The target is a plasmid mobilization protein from Sneathiella, or possibly one domain of it, and the binder is an 81-residue minibinder.

Target sequence: MSEKYTERLFVKVRPSEKQRIQTRAKLAGMSLSDFLRHTAVTSIIRPRRDYERLIRAVNAVGNNLNQLVKHCNAHSYDPFSRPIAISAYHIEEMLRRLVSHIEKRG

Starting design: SEFKRILEVIGRSAALLAEVSPKPFVLSVRAPSGSTLTFASSRDEDGRRVFRVSLNGEVRIEAREATPELMRRIREVIREV

The two are predicted to dock like this:
Amino acid sequence: MSEKYTERLFVKVRPSEKQRIQTRAKLAGMSLSDFLRHTAVTSIIRPRRDYERLIRAVNAVGNNLNQLVKHCNAHSYDPFSRPIAISAYHIEEMLRRLVSHIEKRG
Amino acid sequence: SEFKRILEVIGRSAALLAEVSPKPFVLSVRAPSGSTLTFASSRDEDGRRVFRVSLNGEVRIEAREATPELMRRIREVIREV
């Protein structure tokens, strides 16, 4: 059975946000209320904790890649030992896992 | 050479990082030859990611997705280093 619309939500928006929301509702052929309700109810929500964990992992690997590049530049004529090569492949493996994780969740 | 193999790993890693990271970055690698290879990620005005590979200041690759074709093109540019 369908519920009736009996509750209200209030939100303050910037003037530019209001105009953007109104324009998008018009493009969708919907009233402002229908547009807001439809998009908010049907949007896919990802847990915030999962995103924070993913962001930290991405930042850590990015920092490691930056340090690898700095090391390569400091040793440009004999830049690589076996530990550096192993680090480089490890960084790539971690990035491939992160990309795969995001694609499977998407 | 081992340097070019590691450079390929760095290039692939930069492309993958551009896929998952919201932050812009620039990674510049100086080769023994004196060449500079730069991997950069940025966002345009629409928030779309743009990944670029430059050799000695010249943009050689511009891509929005880390596809197998991008990985092949990166390897080809590295051959010139």

The binder lays its first helix along a helical face of the target. Its Ile6, Val9, Ile10, Ser13, Leu16, Leu17 and Val20 meet a largely hydrophobic strip running from the target's Phe80, past Leu65 and Leu95, to Val58 and Ile102, while its Arg12 forms a salt bridge with Glu92. Alongside, the binder's first strand rests Leu27 and Val29 on the target's Val69 and hydrogen bonds to Asn73 through the backbone of Ser28 and Arg30.

All structures and binding effects here are predictions from modelled interfaces, not measurements. Each candidate is built on the running best, initially the starting design. Residues discussed with numbers below 50 are the binder's, and the rest are the target's.

Problem: Does L17F+V29L leave predicted binding unchanged?

Solution: Yes, essentially unchanged. On the helix, Phe17 keeps leucine's contacts with the target's Gly62 and Leu95 and adds Val58 and Leu65. On the strand, Leu29 keeps Val69 and reaches Tyr77. The larger side chains seem to fit, but touching more of the target brings no evident benefit. The starting design stays.

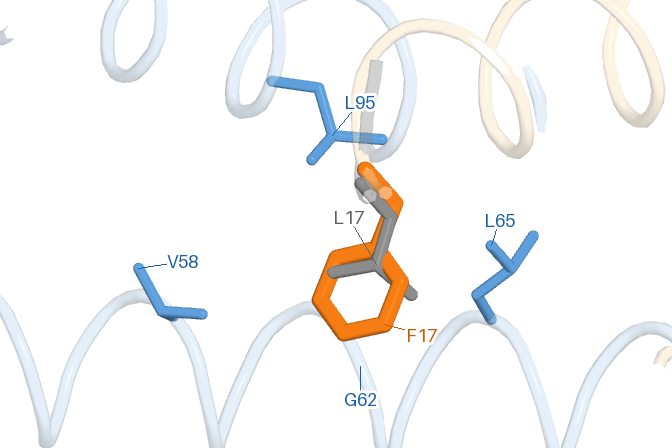
L17F beside Val58, Gly62, Leu65 and Leu95, with the old side chain gray, the new one orange and the target's residues blue. The close-ups each come from a single predicted structure, whose polar contacts are dashed; the description keeps to bonds found in a majority of the models.

Problem: Is V20M+L27M predicted to be deleterious to binding of the target?

Solution: Yes, severely so. Met20 keeps valine's contacts with the target's Val58 and Ile102 but trades Val99 for Leu98. Met27 loses Asn66, and the binder's Leu17 leaves Leu95. Flexible methionines may pack less snugly than the branched residues they replace. The pair is dropped.

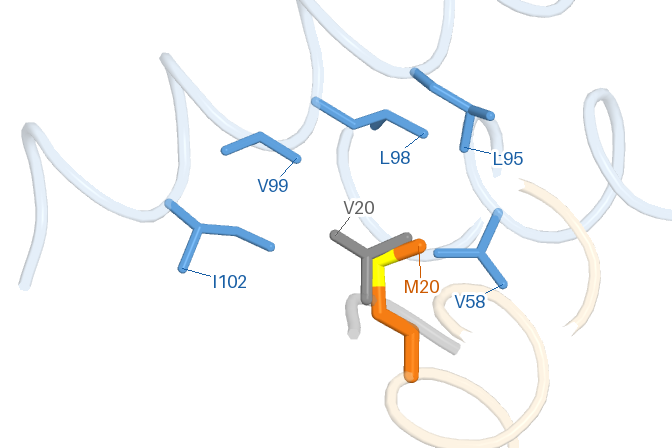
V20M among the target's Val58, Leu98, Val99 and Ile102.

Problem: How would binding shift if the binder took on V9L+S13V?

Solution: It would likely weaken sharply. Val9 rested on the target's Ala88 and Tyr89, and Ser13 on Leu65, but the candidate cannot be placed reliably, so its contacts are unknown. Enlarging side chains on consecutive turns may crowd the helix off the target. Neither edit is kept.

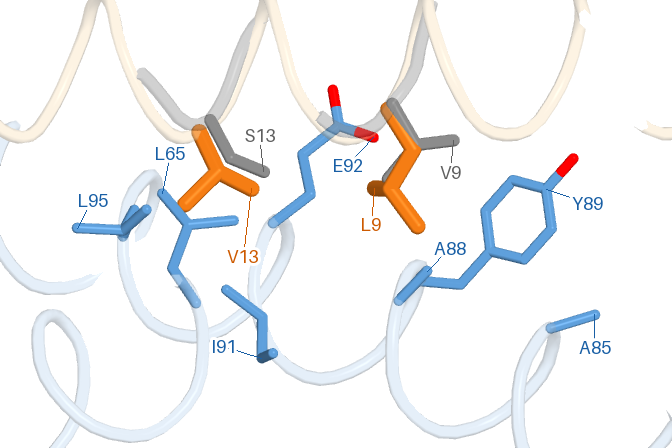
S13V and V9L laid onto the earlier design's pose, near Leu65, Ala88, Tyr89 and Leu95.

Problem: Does R5E reduce the binder's predicted affinity?

Solution: No, affinity seems to increase. Arg5, early in the helix, had no stable partner. Glu5 packs against the target's Tyr89 and hydrogen bonds to it, and the binder's Glu19 now touches Val99. A carboxylate is a good acceptor for a tyrosine hydroxyl, which plausibly explains the gain. R5E enters the running best.

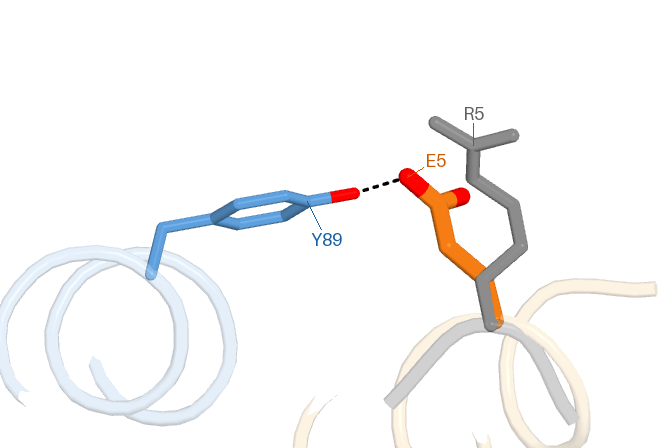
R5E next to the target's Tyr89.

Problem: Tell me whether the S13A+V20K candidate gains or loses predicted affinity.

Solution: It is predicted to lose a great deal. Ala13 touches Leu65 as serine did. Lys20 keeps Val99 and forms a salt bridge with the target's Glu103, but gives up Val58 and Ile102. An exposed ion pair probably cannot repay that hydrophobic packing, although losing the serine hydroxyl may also matter. Both edits are discarded.

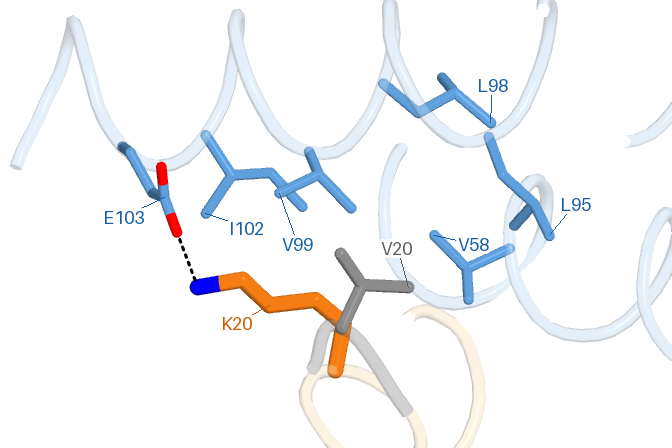
V20K with the target's Val58, Val99, Ile102 and Glu103.

Problem: Rank L17M+V20F against the running best: which is expected to bind more strongly?

Solution: The running best, by a wide predicted margin. Met17 exchanges the target's Leu95 for Val58, and Phe20 exchanges Val99 for Leu54. Far along the helix, Glu5 loses its hydrogen bond and Val9 leaves Tyr89. Such distant changes suggest that the pair shifts the whole helix, perhaps to accommodate the ring. It is not kept.

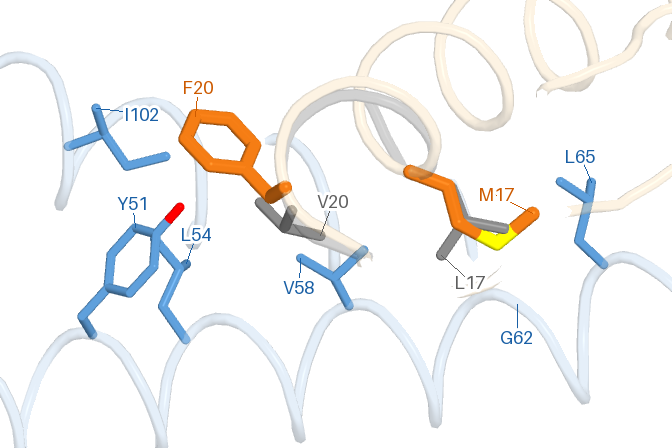
V20F and L17M near Leu54, Val58, Gly62 and Ile102, with the old binder laid onto the new pose.

Problem: Does E2M+V20I leave predicted binding unchanged?

Solution: No, predicted binding goes up. Ile20 retains the target's Val58, Val99 and Ile102 and adds Leu98, apparently filling more of the patch while keeping valine's branched shape. In the loop before the helix, Met2 touches Ser81, where glutamate had no steady contact. The binder's Ile6 also gains Ile84, and Val9 gains Glu92. Either edit could be responsible, and both join the running best.

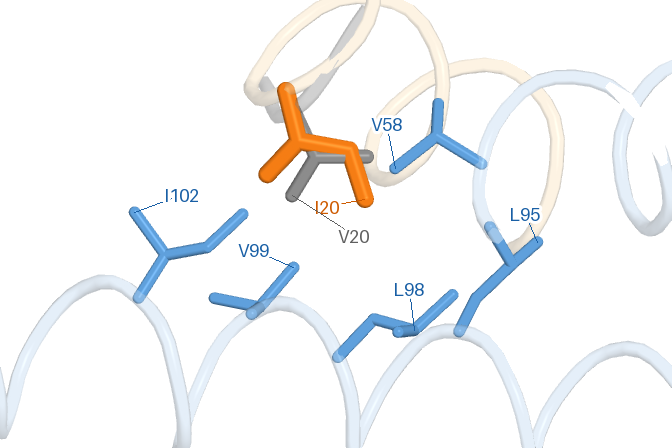
V20I among the target's Val58, Leu98, Val99 and Ile102.

Problem: Is L16W predicted to be deleterious to binding?

Solution: Yes, strongly. Leu16 lay against the target's Leu95, Arg96 and Val99. Tryptophan swaps Leu95 for Glu92, while the binder's Arg12 stops packing on Glu92 and Glu5 leaves Tyr89. The indole seems too bulky for leucine's place and disturbs its neighbours. Leu16 stays.

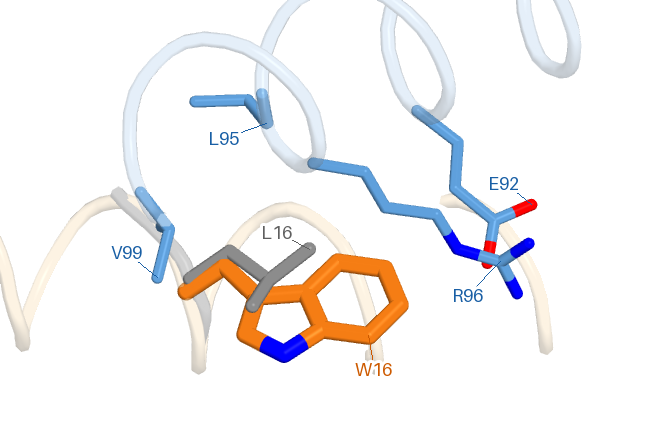
L16W with the target's Glu92, Leu95, Arg96 and Val99.

Problem: How would binding shift with E5F+A14F?

Solution: It would likely weaken. Phe5 packs against the target's Ala85 and Tyr89 but cannot make glutamate's hydrogen bond. Position 14, further along the helix, only grazes Leu65 with either side chain. The missing bond is a reasonable explanation, though Phe14 may contribute. The running best stands.

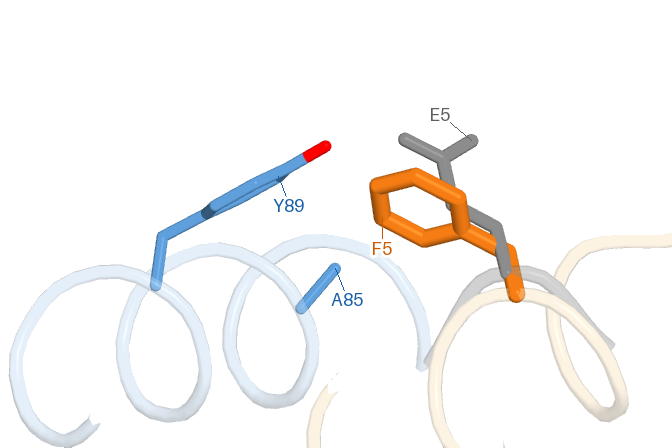
E5F beside the target's Ala85 and Tyr89.

Problem: Does R12H reduce the binder's predicted affinity?

Solution: Yes, affinity seems to decrease. Arg12 paired with the target's Glu92 despite the like charge of Arg96 nearby. Histidine, shorter and mostly neutral, hardly reaches Glu92, and Glu5 also loses Tyr89. The salt bridge appears to outweigh any repulsion, so Arg12 is retained.

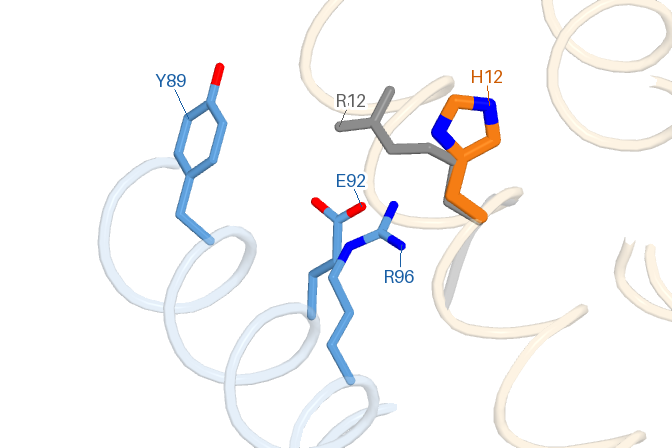
R12H near the target's Tyr89, Glu92 and Arg96.

Problem: Tell me whether the F3M+R30M candidate gains or loses predicted affinity.

Solution: It is predicted to lose heavily. No dependable pose emerges. Phe3, at the start of the helix, had no steady target contact, and Arg30 bonded to Asn73 through its backbone, which methionine could also do. The old contacts therefore do not explain the result. The pair is set aside.

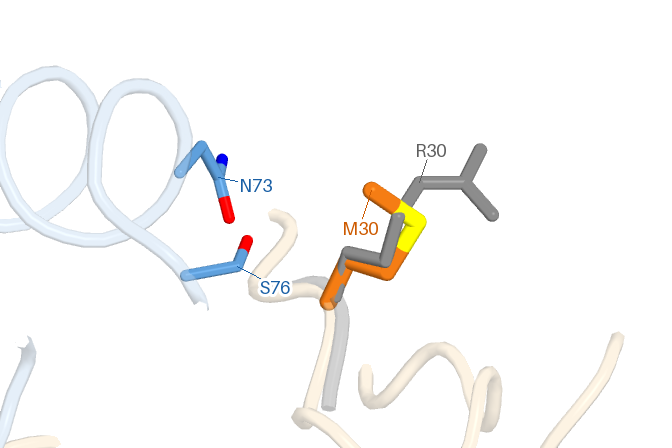
R30M laid onto the earlier design's pose, beside Asn73 and Ser76.

Problem: Rank V9L+S28I against the running best: which is expected to bind more strongly?

Solution: The running best appears far stronger. Ile28 preserves the strand's backbone bond to the target's Asn73. Leu9 keeps Ala88 and Tyr89 but loses Glu92, and Glu5 comes away from Tyr89. A longer side chain at position 9 may prop the helix up, though Ile28 could share the cost. Neither edit is adopted.

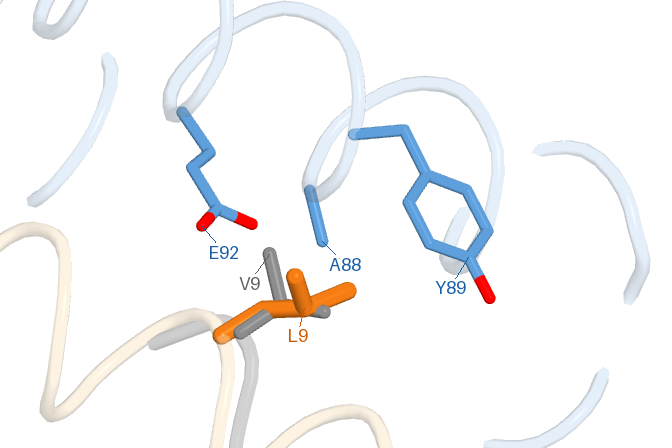
V9L against the target's Ala88, Tyr89 and Glu92.

Problem: Does R12F+S21A leave predicted binding unchanged?

Solution: No, predicted binding drops steeply. Phe12 packs on the target's Glu92 but has no charge to pair with it, and Glu5 again loses Tyr89. In the loop after the helix, Ala21 brushes Val58 as lightly as serine did. Taken with R12H, this suggests that position 12 needs its charge. The candidate is dropped.

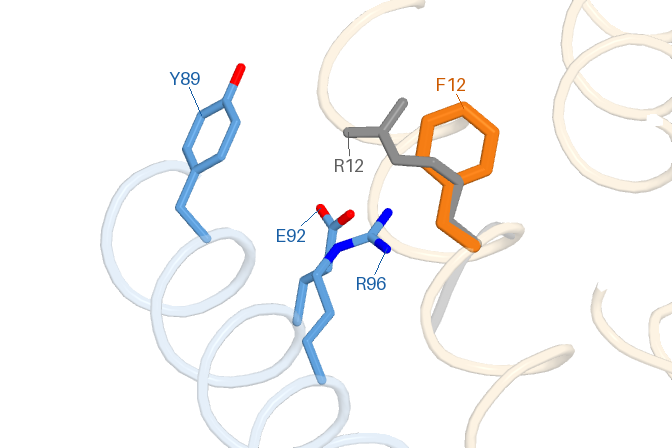
R12F near the target's Tyr89, Glu92 and Arg96.

Problem: Is L27M predicted to be deleterious to binding?

Solution: No, it looks neutral. Methionine covers the target's Leu65, Asn66 and Val69 just as leucine does, so this strand site seems to accept either. That points to Met20 as the likelier cause of the V20M+L27M result, although the surrounding design has since changed. Leu27 stays.

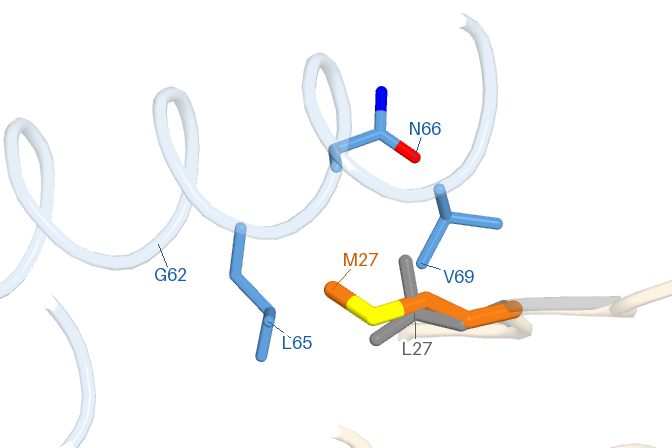
L27M over the target's Leu65, Asn66 and Val69.

Problem: How would binding shift with V9L+L17W?

Solution: It would likely weaken. Trp17 keeps the target's Gly62 and Leu95 and adds Leu65, perhaps using the room left by glycine's missing side chain. Leu9 again loses Glu92, and Glu5 again parts from Tyr89. The repeated pattern casts suspicion on Leu9, though it has not been tried alone. The running best is unchanged.

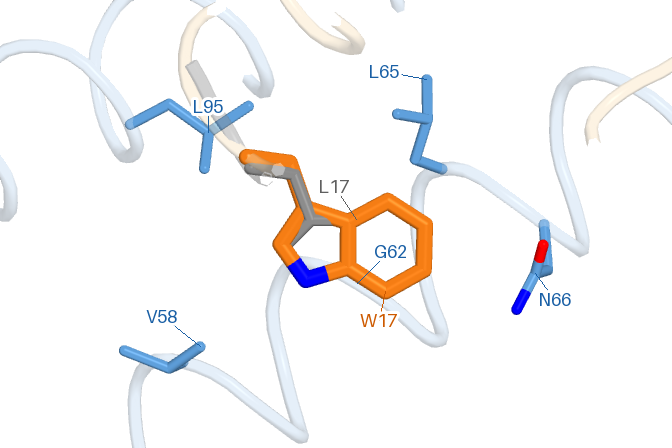
L17W beside the target's Gly62, Leu65 and Leu95.

Problem: Does M2F+L16H reduce the binder's predicted affinity?

Solution: Yes, affinity seems to fall greatly. The candidate has no trustworthy placement, so the fate of Met2's contact with Ser81 is unknown. A polar ring is probably a poor substitute for Leu16 against the target's Leu95 and Val99, but Phe2 may also play a part. Both edits are left behind.

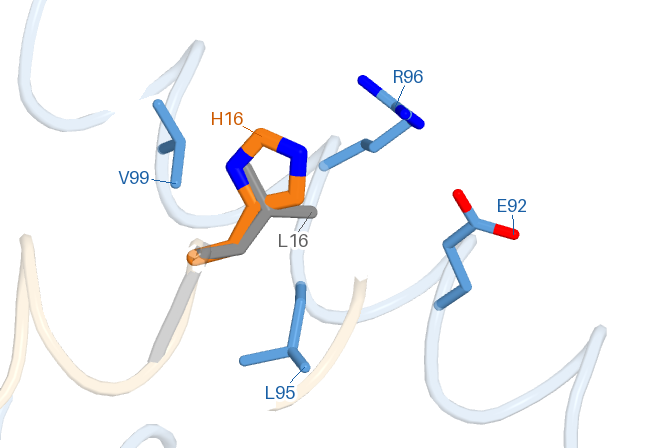
L16H laid onto the earlier design's pose, near Leu95, Arg96 and Val99.

Problem: Tell me whether the S13I candidate gains or loses predicted affinity.

Solution: It suffers a large predicted loss. Serine touched only the target's Leu65, whereas isoleucine also reaches Ile91, Glu92 and Leu95. However, the binder's Leu16 loses Val99, and Leu17 loses Gly62 and Leu95. Isoleucine seems to act as a wedge in the middle of the helix, gaining contacts at its neighbours' expense. Ser13 is kept.

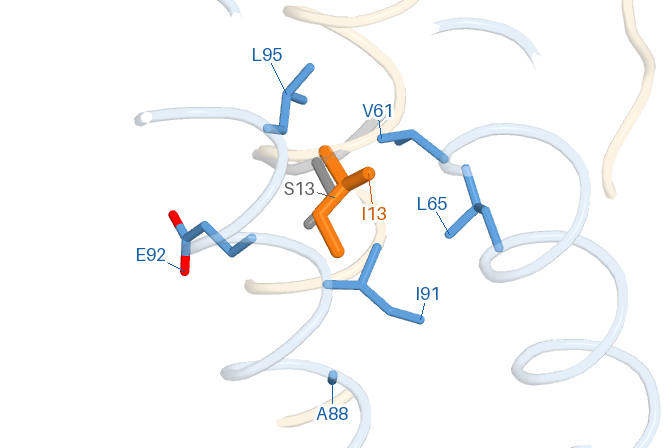
S13I among the target's Leu65, Ile91, Glu92 and Leu95.

Problem: Rank M2H+V9A against the running best: which is expected to bind more strongly?

Solution: The candidate appears stronger. His2 keeps the target's Ser81, adds Arg82 and Ala85, and makes a backbone-to-backbone hydrogen bond with Phe80, against which the binder's Ile6 and Pro32 now pack. Ala9 gives up Glu92 but retains Ala88 and Tyr89. Its small size may let the helix settle closer, consistent with the Leu9 results, though the two edits cannot be separated. Both pass into the running best.

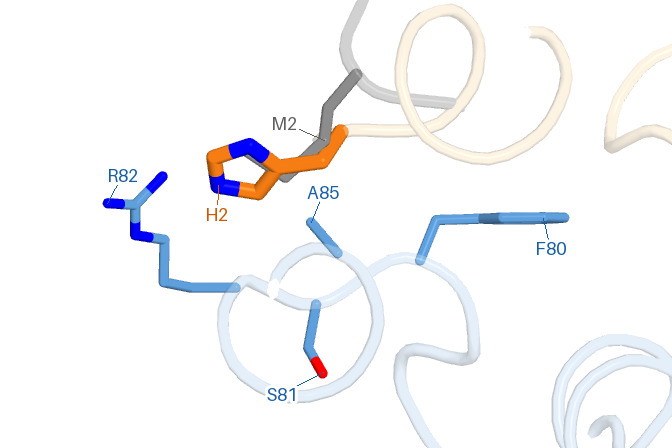
M2H beside the target's Phe80, Ser81, Arg82 and Ala85.

Problem: Does F3V+R30H leave predicted binding unchanged?

Solution: No, predicted binding goes down. Phe3 now packs on the target's Phe80, and Val3 meets Tyr77 instead. His30 keeps the backbone bond to Asn73 and adds packing there. Meanwhile His2 loses its bond to Phe80, and Glu5 loses Tyr89. Removing the ring may unsettle this end of the interface, though His30 could be involved. The pair is not kept.

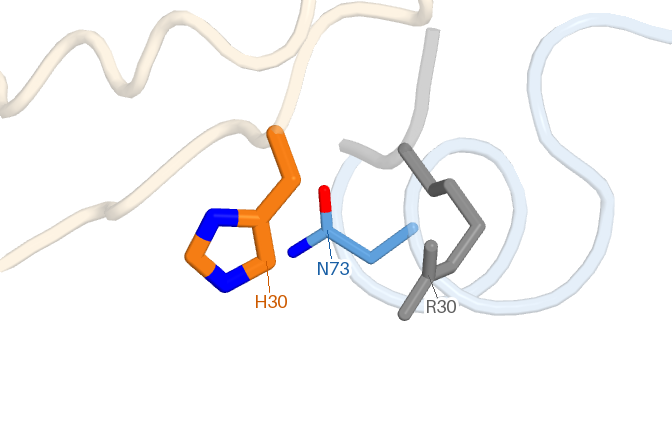
R30H next to the target's Asn73.

The best design overall carries E2H+R5E+V9A+V20I relative to the start. It is predicted to bind far better, and its interface is modelled with confidence.

Final design: SHFKEILEAIGRSAALLAEISPKPFVLSVRAPSGSTLTFASSRDEDGRRVFRVSLNGEVRIEAREATPELMRRIREVIREV

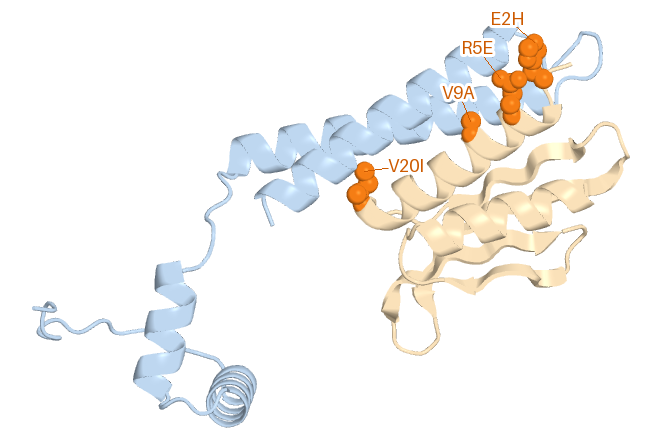
The whole final complex, with the target pale blue, the binder pale orange and the side chains that differ from the start as orange spheres.

For this target, the predictions favor a closely seated helix with medium-sized aliphatic side chains: Ile6 on Phe80, Ile84 and Ala85, Ile10 on Leu65, Leu68 and Val69, Leu16 on Leu95 and Val99, Leu17 on Gly62 and Leu95, and Ile20 among Val58, Leu98, Val99 and Ile102. Between these they favor small residues, with Ala9 facing Ala88 and Tyr89, and Ser13 facing Leu65.

Along the edge, they favor an acceptor at position 5 for the target's Tyr89 and a long positive side chain at 12 for Glu92. The binder's His2, Phe3 and Pro32 gather around Phe80. Its strand supplies backbone bonds to Asn73 and hydrophobic cover for Val69, with leucine or methionine serving at position 27.

The predictions argue against extra bulk at 13 and 16 and against uncharged rings at 12. On the evidence of paired edits, they also disfavor leucine at 9 and methionine, lysine or phenylalanine at 20. Above all, they favor edits that preserve existing contacts along the helix over those that gain new ones by displacing their neighbours.